Interviewer: What is the target?

Designer: FlgN, a flagellar protein from Bacillaceae. Its structures here are computed, and every change in binding is a prediction rather than a measurement.

Interviewer: The target sequence is MSAEKLIKNLEKLLQLHQNLHKITLQKTESLKSENIEELKELLKKEQMFVQAIKQLEAERVQVTSEFLGHAENLTLSACIEKSSGHEKQSLERIANEFTEVMEKLTAANQLNRDLTQQALQFVSISLDMLMPQESLTNYNRPDGNKTQSDIKRRSLFDSQA

The starting minibinder is QDLYDYYRAFKSYGGDDEESKRAARVARRLFALLDRTDDEDLKEAAKEAIILIILLAFQQQLQ

Modelled complex:
């Protein structure tokens, strides 16, 4: 039984994750330079790669089941154990490269999460300087007609109920 | 308008942890700022900060 379809699918998945890692590194630089327009573009690209990965992962499940001859324990390790020769060597290489890219993606995503939280902390401090607490008690998306006195009357009404 | 709808779509990826709660509070303050000011430079800064909150929510989806 040939692993050729499985190997082709996994190589496409690997390339997509490597491309996603490149985008993630670009997000790190955009966060450091506060380039919001680049961040918006990178978000769009990231969503495109995530969608492509989702499609290929569904195909991977089907192709893996066909290769193993059953629908249970559909792991890359199981495929490697069933394979031999050149195909086994290819699957082992792909497994090693997947491990490497997933470790790099995890670390880069955590760094980007930390940088984004630091930026939001700065925004929160800036908001405290610009908008003292009284303006933040109860926000809804306004229709444009409400005044401060209308908001105050509603709050009194709520407390009586 | 479009920014609020986009934020609402991504808000569901945030959890109940303290970081997600903090981001939600900042988002509420930023939308209040957008409604209360005529300063176009301040409005643009608030919109950019909302993009950071959306990025955080999307980041949580990827983990």

What is the site like?

Designer: It is mostly helical, mixing hydrophobic and polar side chains, chiefly within target stretches Lys27 to Val50 and Asn109 to Met131. The starting binder has no reliably predicted position on the target.

Interviewer: Consider E19I/L52W. Does it raise, lower or preserve predicted binding?

Designer: It raises it greatly, and a defined pose appears. Ile19, in the binder's second helix, rests against target Thr116 and Gln117. Trp52, in the third, covers target Leu31, Glu34, Ile36 and Leu39. The added hydrophobic surface plausibly anchors both helices, though neither substitution can take sole credit. This becomes the best design so far.

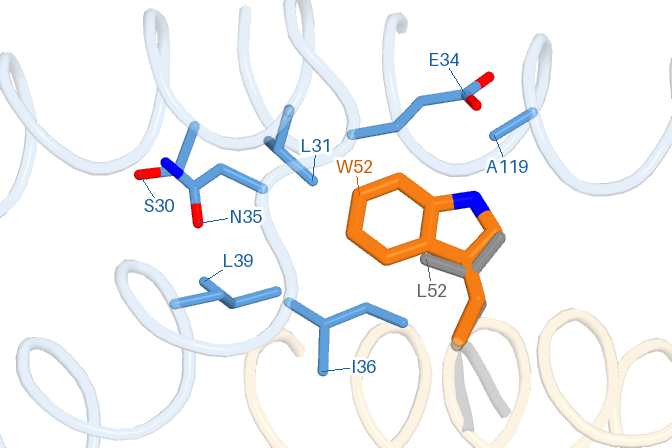
L52W near target Leu31, Glu34, Ile36 and Leu39, with the old binder laid onto the new pose, the old side chain gray, the new orange and target residues blue. Each close-up shows one of several predicted models, with close polar atoms joined by dashes; some don't hold up in repeat predictions, and the text doesn't count them.

Interviewer: What is the predicted consequence of R36S?

Designer: Decline. Arg36, in the binder's second helix, lies against target Met131, and serine seems too short to reach it. Binder Arg22 also loses target Leu120. The arginine stays.

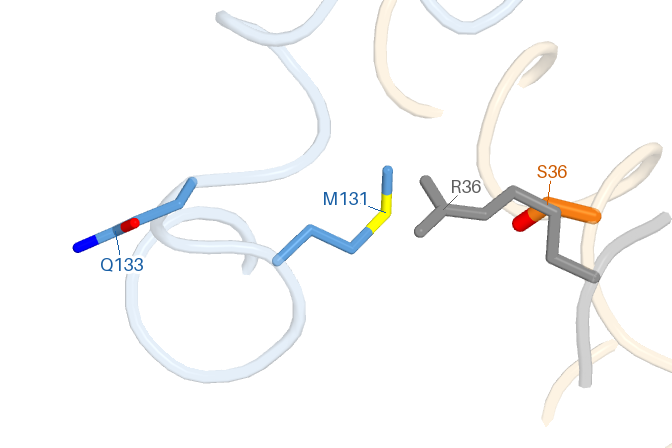
R36S beside target Met131 and Gln133.

Interviewer: Could R29N/L55F weaken the interaction?

Designer: Yes, it likely weakens it severely, leaving no dependable pose. Arg29, in the binder's second helix, hydrogen-bonds to target Ser124, leans on Leu127 and forms a salt bridge with Asp128. Asparagine has neither that reach nor that charge. In the third helix, phenylalanine may fit poorly where Leu55 meets target Ile36 and Lys40. Either could be responsible.

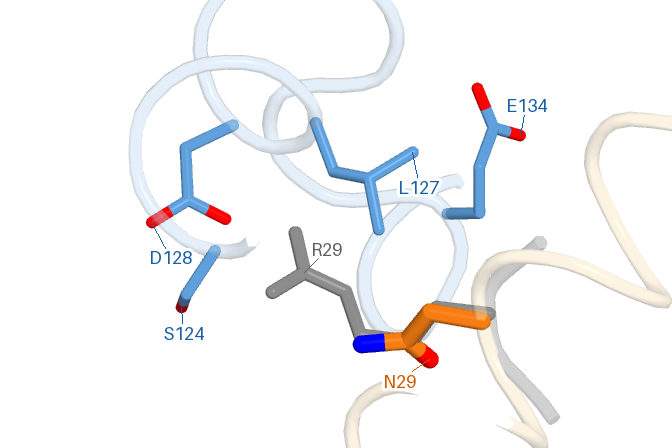
R29N with target Ser124, Leu127 and Asp128.

Interviewer: Where does R28K/W52R land relative to the best design so far?

Designer: Far below it in the predictions, with the binder's placement uncertain. Binder Arg28 only grazes target Asp158, and lysine keeps its charge. I suspect position 52 more, since a charged arginine replaces the broad ring covering target Leu31, Ile36 and Leu39.

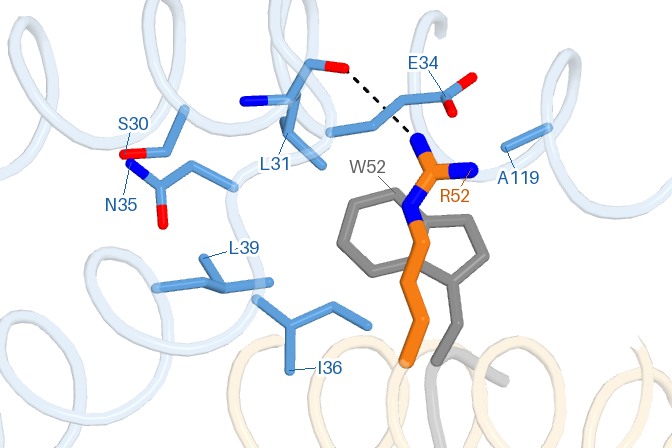
W52R among target Leu31, Glu34, Ile36 and Leu39.

Interviewer: Evaluate the effect of F58G on affinity.

Designer: Predicted affinity falls sharply, although neither residue at binder position 58 holds a steady target contact. Glycine may destabilize the third helix by making its backbone more flexible. Contacts shift elsewhere: some form, but binder Ile19 loses target Thr116, and binder Ile51 loses target Ile36.

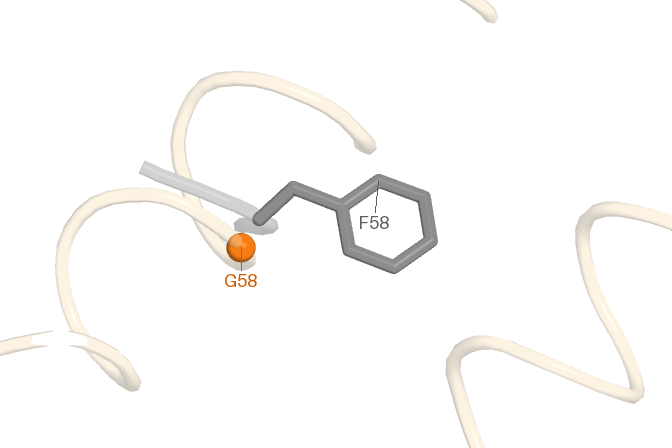
F58G, with no target residue close enough to draw.

Interviewer: Does R22Y/Q60M raise, lower or preserve binding?

Designer: It lowers predicted binding. In the binder's second helix, Tyr22 keeps arginine's contact with target Leu120 and adds Gln117, Gln121 and Ser124. In the third, Met60 meets target Arg113 and Thr116, as glutamine does. But binder Ile19 loses target Thr116 and Gln117, and binder Leu56 loses target Leu120, so the local gains may come at the expense of other packing.

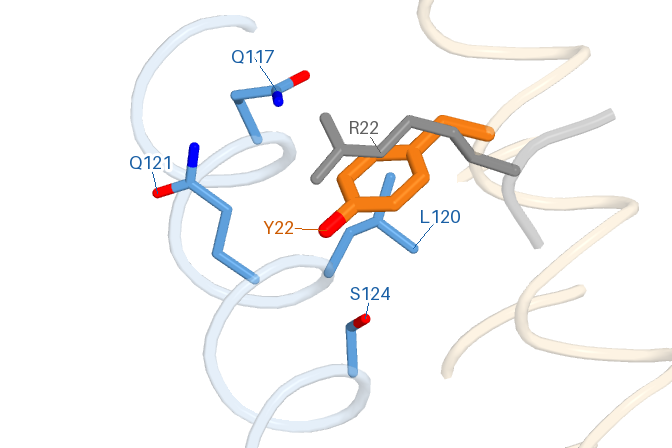
R22Y against target Gln117, Leu120, Gln121 and Ser124.

Interviewer: A verdict on the predicted consequence of Q59T/L62F?

Designer: None. Both sit late in the binder's third helix. Thr59 keeps glutamine's hydrogen bond to target Thr116 and the backbone bond with Lys27, but gives up the other Lys27 bond and the contact with Leu43. Phe62 adds target Val50 to leucine's Glu46 and Gln47. Gains and losses, here and elsewhere, may roughly cancel, and the pair is not kept.

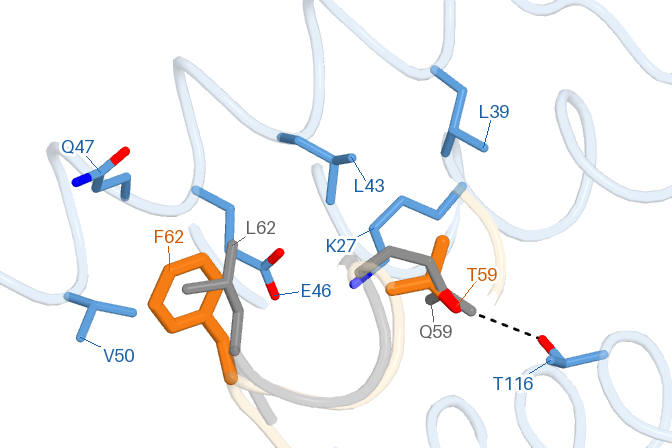
Q59T/L62F with target Lys27, Leu43, Glu46, Gln47, Val50 and Thr116.

Interviewer: Could L30R/I51A weaken the interaction?

Designer: Yes, probably by a lot, and the predicted pose becomes unreliable. Leu30, in the binder's second helix, sits against target Val123 and Leu127, an unwelcoming place for a charge. Alanine also trims away the bulk with which binder Ile51 reaches target Ile36. Both changes could erode hydrophobic packing.

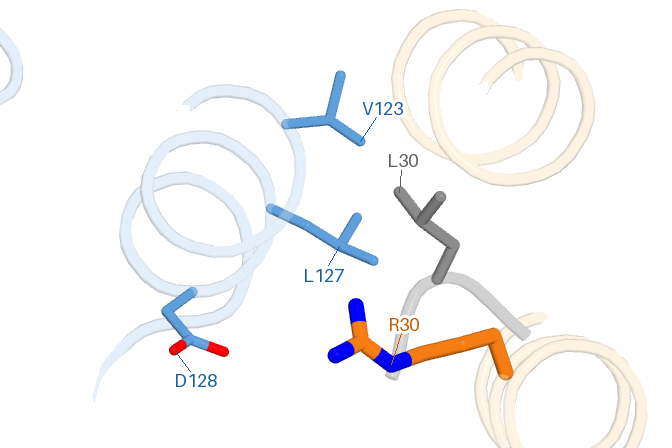
L30R near target Val123, Leu127 and Asp128.

Interviewer: Where does I19L/Q60E land?

Designer: Far below the best design so far, with no convincing predicted pose. Binder Ile19 touches target Thr116 and Gln117, and binder Gln60 touches target Arg113 and Thr116. Leucine branches differently, and glutamate may be costly to shield from water, even beside an arginine. Still, the contacts don't explain so large a drop.

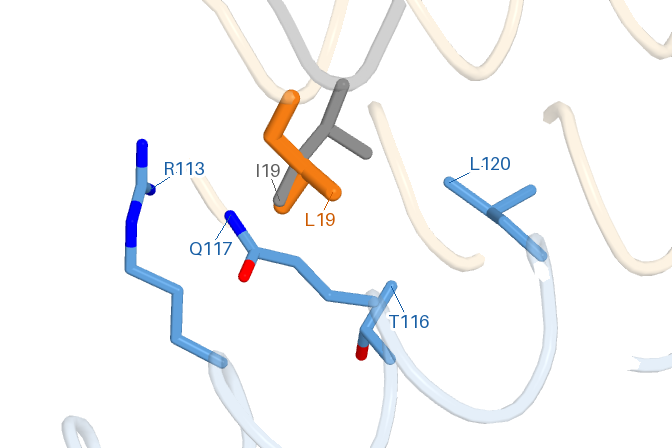
I19L near target Arg113, Thr116, Gln117 and Leu120.

Interviewer: Evaluate R22V/W52Y for affinity.

Designer: Predicted affinity decreases steeply. Binder Val22 still touches target Leu120. Binder Tyr52 keeps target Ile36 and gains Ala119, but lets go of Leu31, Glu34 and Leu39, while binder Ile51 and Leu55 both lose target Ile36. A smaller ring may not fill tryptophan's place, although valine could share the blame.

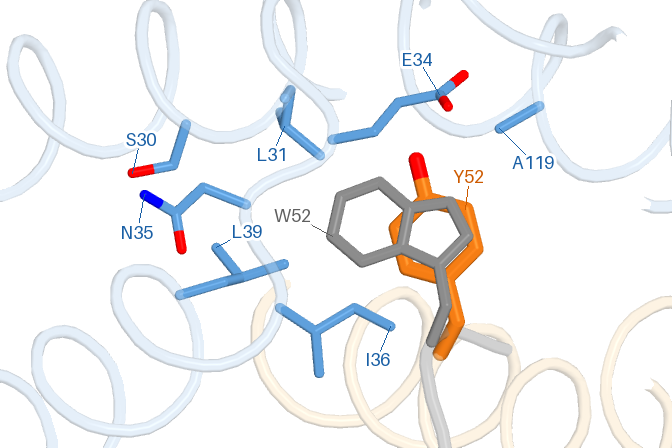
W52Y among target Leu31, Glu34, Ile36, Leu39 and Ala119.

Interviewer: Consider R22M/Q60V. Is binding raised, lowered or preserved?

Designer: Lowered, according to the prediction. Binder Met22 keeps target Leu120 and adds Gln121, and binder Val60 retains target Arg113 and Thr116. The cost may lie elsewhere: binder Ile19 comes away from target Thr116 and Gln117, and binder Leu30 from target Val123.

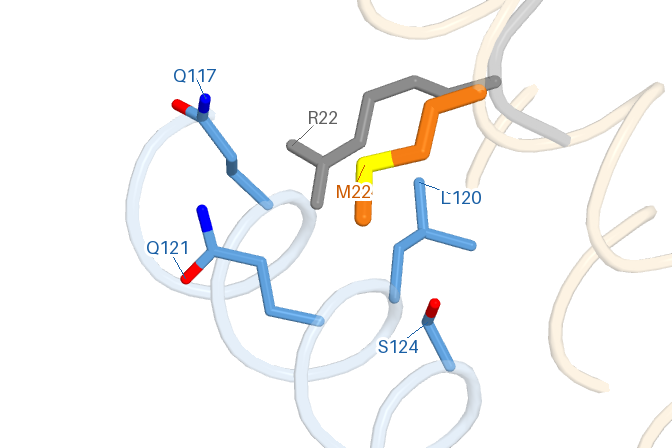
R22M beside target Leu120 and Gln121.

Interviewer: Sum up the predicted consequence of L30I/L55Q.

Designer: Decline. It is a large one, and the binder no longer settles into a clear position. Isoleucine changes the shape that binder Leu30 presents to target Val123 and Leu127. Glutamine puts a polar amide where binder Leu55 meets target Ile36 and Lys40. Either could spoil a close hydrophobic fit.

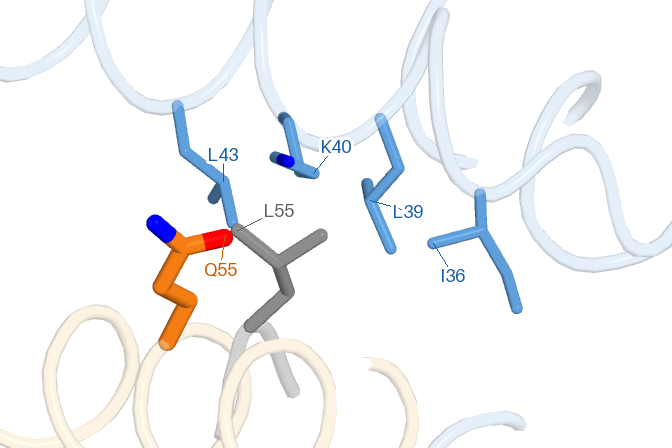
L55Q with target Ile36, Leu39, Lys40 and Leu43.

Interviewer: Could I53V weaken the interaction?

Designer: Unlikely; it should strengthen it. Valine, in the binder's third helix, keeps isoleucine's contacts with target Leu120 and Val123. Binder Ala23 now reaches target Leu120 too, although binder Arg36 loses target Met131 and binder Gln59 loses target Leu43. The smaller side chain may let the helices settle more comfortably. This is now the best design so far.

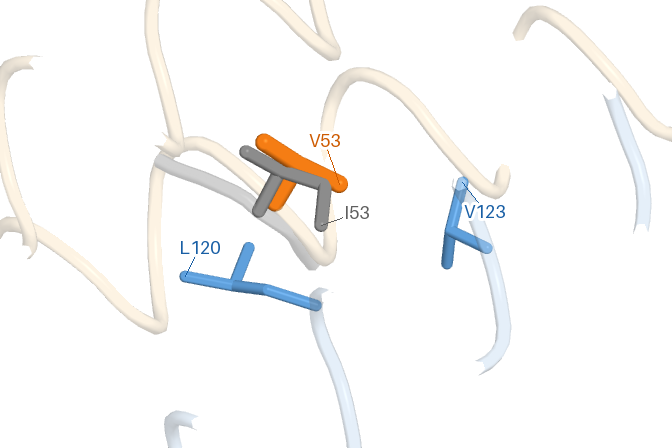
I53V against target Leu120 and Val123.

Interviewer: Where does Q61K land against that design?

Designer: On par, as predicted binding goes. Neither glutamine nor lysine at this position in the binder's third helix makes lasting contact with the target, and both suit a helix, which may explain the indifference. Gln61 stays.

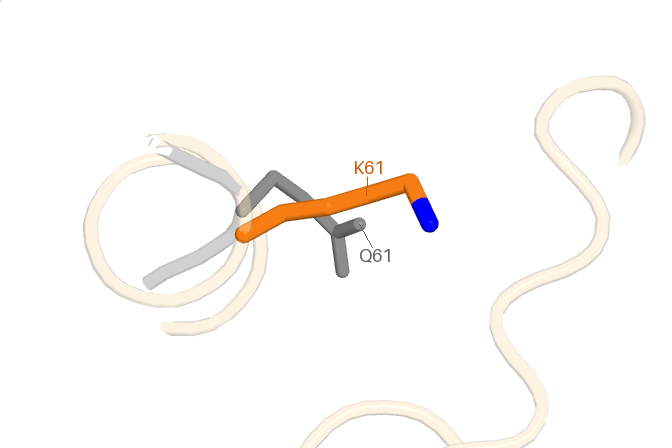
Q61K, with no target residue near enough to show.

Interviewer: What is the effect of L30I/L55S on affinity?

Designer: Predicted affinity decreases greatly. Binder Ile30 holds target Leu127 but loses Val123. Binder Ser55 holds only target Leu39, whereas leucine also reaches Ile36 and Lys40. A new salt bridge from binder Arg29 to target Glu134 apparently cannot make up for the lost packing.

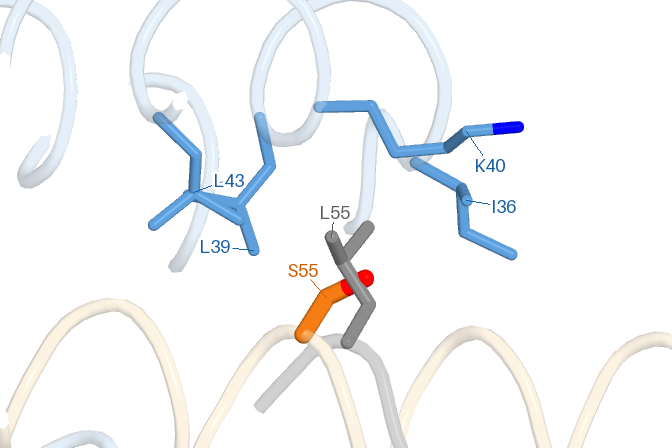
L55S with target Ile36, Leu39, Lys40 and Leu43.

Interviewer: Does E48K/F58K raise, lower or preserve binding?

Designer: It raises predicted binding, and both substitutions carry forward. These third-helix positions stay peripheral. Binder Lys48 brushes target Ile36, as glutamate does, and also Gln160, while Lys58, like phenylalanine, just skims target Leu43. Binder Ile51 loses target Ile36, but the target's tail engages: Arg153 forms a salt bridge with binder Asp39 and touches binder Leu42, and Phe157 meets binder Ala45. The benefit looks indirect, and I can't assign it to either lysine.

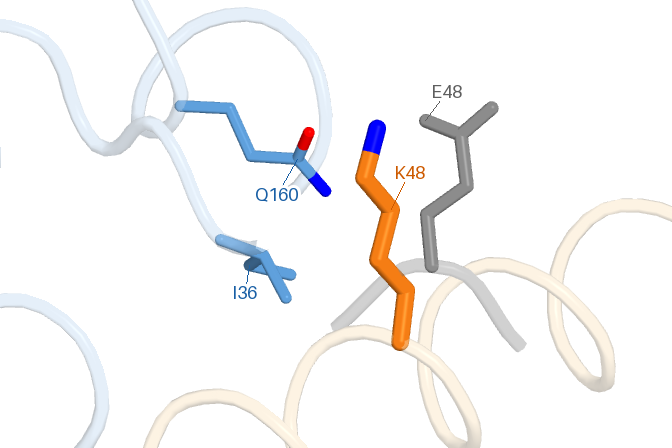
E48K near target Ile36 and Gln160.

Interviewer: With those in place, a verdict on the predicted consequence of R22M/Q60V?

Designer: None. Binder Met22 again touches target Leu120 and Gln121, while binder Val60 keeps Thr116 but loses Arg113. Binder Ile19 loses target Thr116 but now retains Gln117, and a few other contacts shift. The pair's earlier penalty seems to depend on the surrounding sequence, but it brings no gain and is left out.

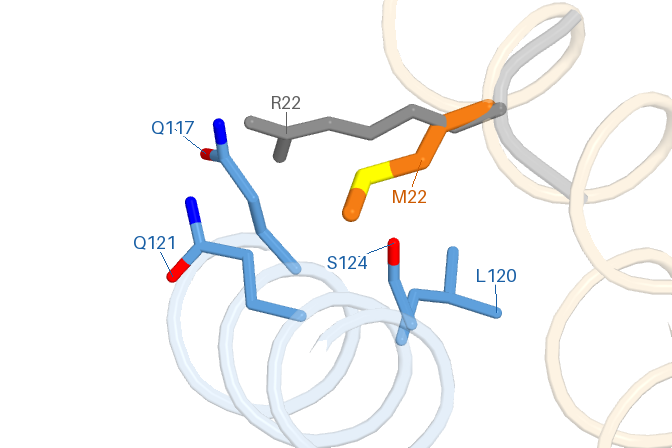
R22M near target Gln117, Leu120 and Gln121.

Interviewer: Could L30F/Q63A weaken the interaction?

Designer: Yes, it likely does. Binder Phe30 still meets target Val123 and Leu127, and the terminal Ala63, like glutamine, only grazes target Glu46 and Asn109. But the pose shifts, perhaps to accommodate the ring. Binder Ala23 loses target Leu120, binder Val26 loses target Val123, and the salt bridge to target Arg153 breaks.

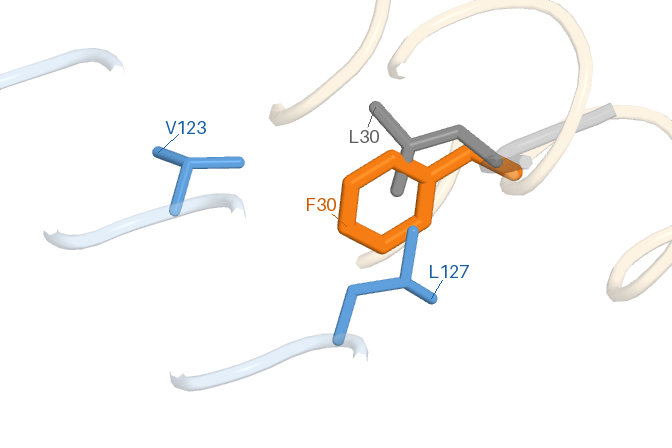
L30F against target Val123 and Leu127.

Interviewer: Which design is best overall?

Designer: The one carrying E19I/E48K/L52W/I53V/F58K. It is predicted to bind far better than the start, with a confidently modelled interface.

Its sequence is QDLYDYYRAFKSYGGDDEISKRAARVARRLFALLDRTDDEDLKEAAKKAIIWVILLAKQQQLQ

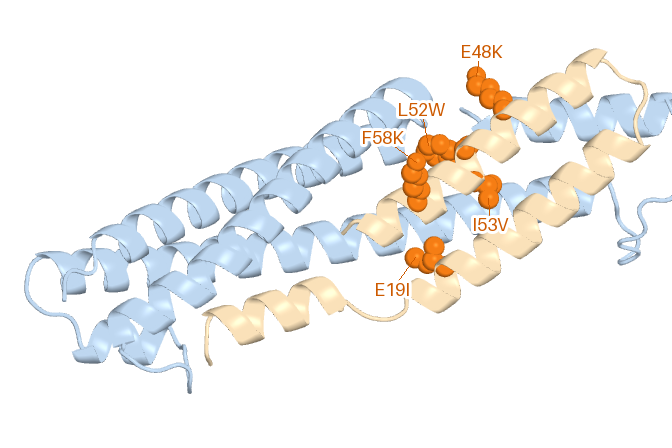
The whole final complex, with the target pale blue, the binder pale orange and side chains that differ from the start as orange spheres.

Interviewer: So what does this target want from a binder?

Designer: The predictions favor well-fitted hydrophobic side chains along the second and third helices. Binder Trp52 and Leu55 cover the target patch around Ile36 and Leu39. Binder Ile19, Ala23, Val26, Leu30, Val53 and Leu56 follow the target helix from Thr116 to Leu127, with valine preferred to isoleucine at 53.

Polar contacts complete the modelled interface. Binder Arg29 pairs with target Ser124 and Asp128, binder Gln59 with target Lys27 and Thr116, and binder Asp39 with target Arg153. Lysines at binder positions 48 and 58 are favored together.

The predictions argue against glycine at binder position 58 and serine at 36. They also favor keeping tryptophan at 52 and leucine at 30 and 55, without adding charge or polarity there or changing their shape, though that evidence comes from paired substitutions. An extra contact is a poor guide by itself when the surrounding packing is lost.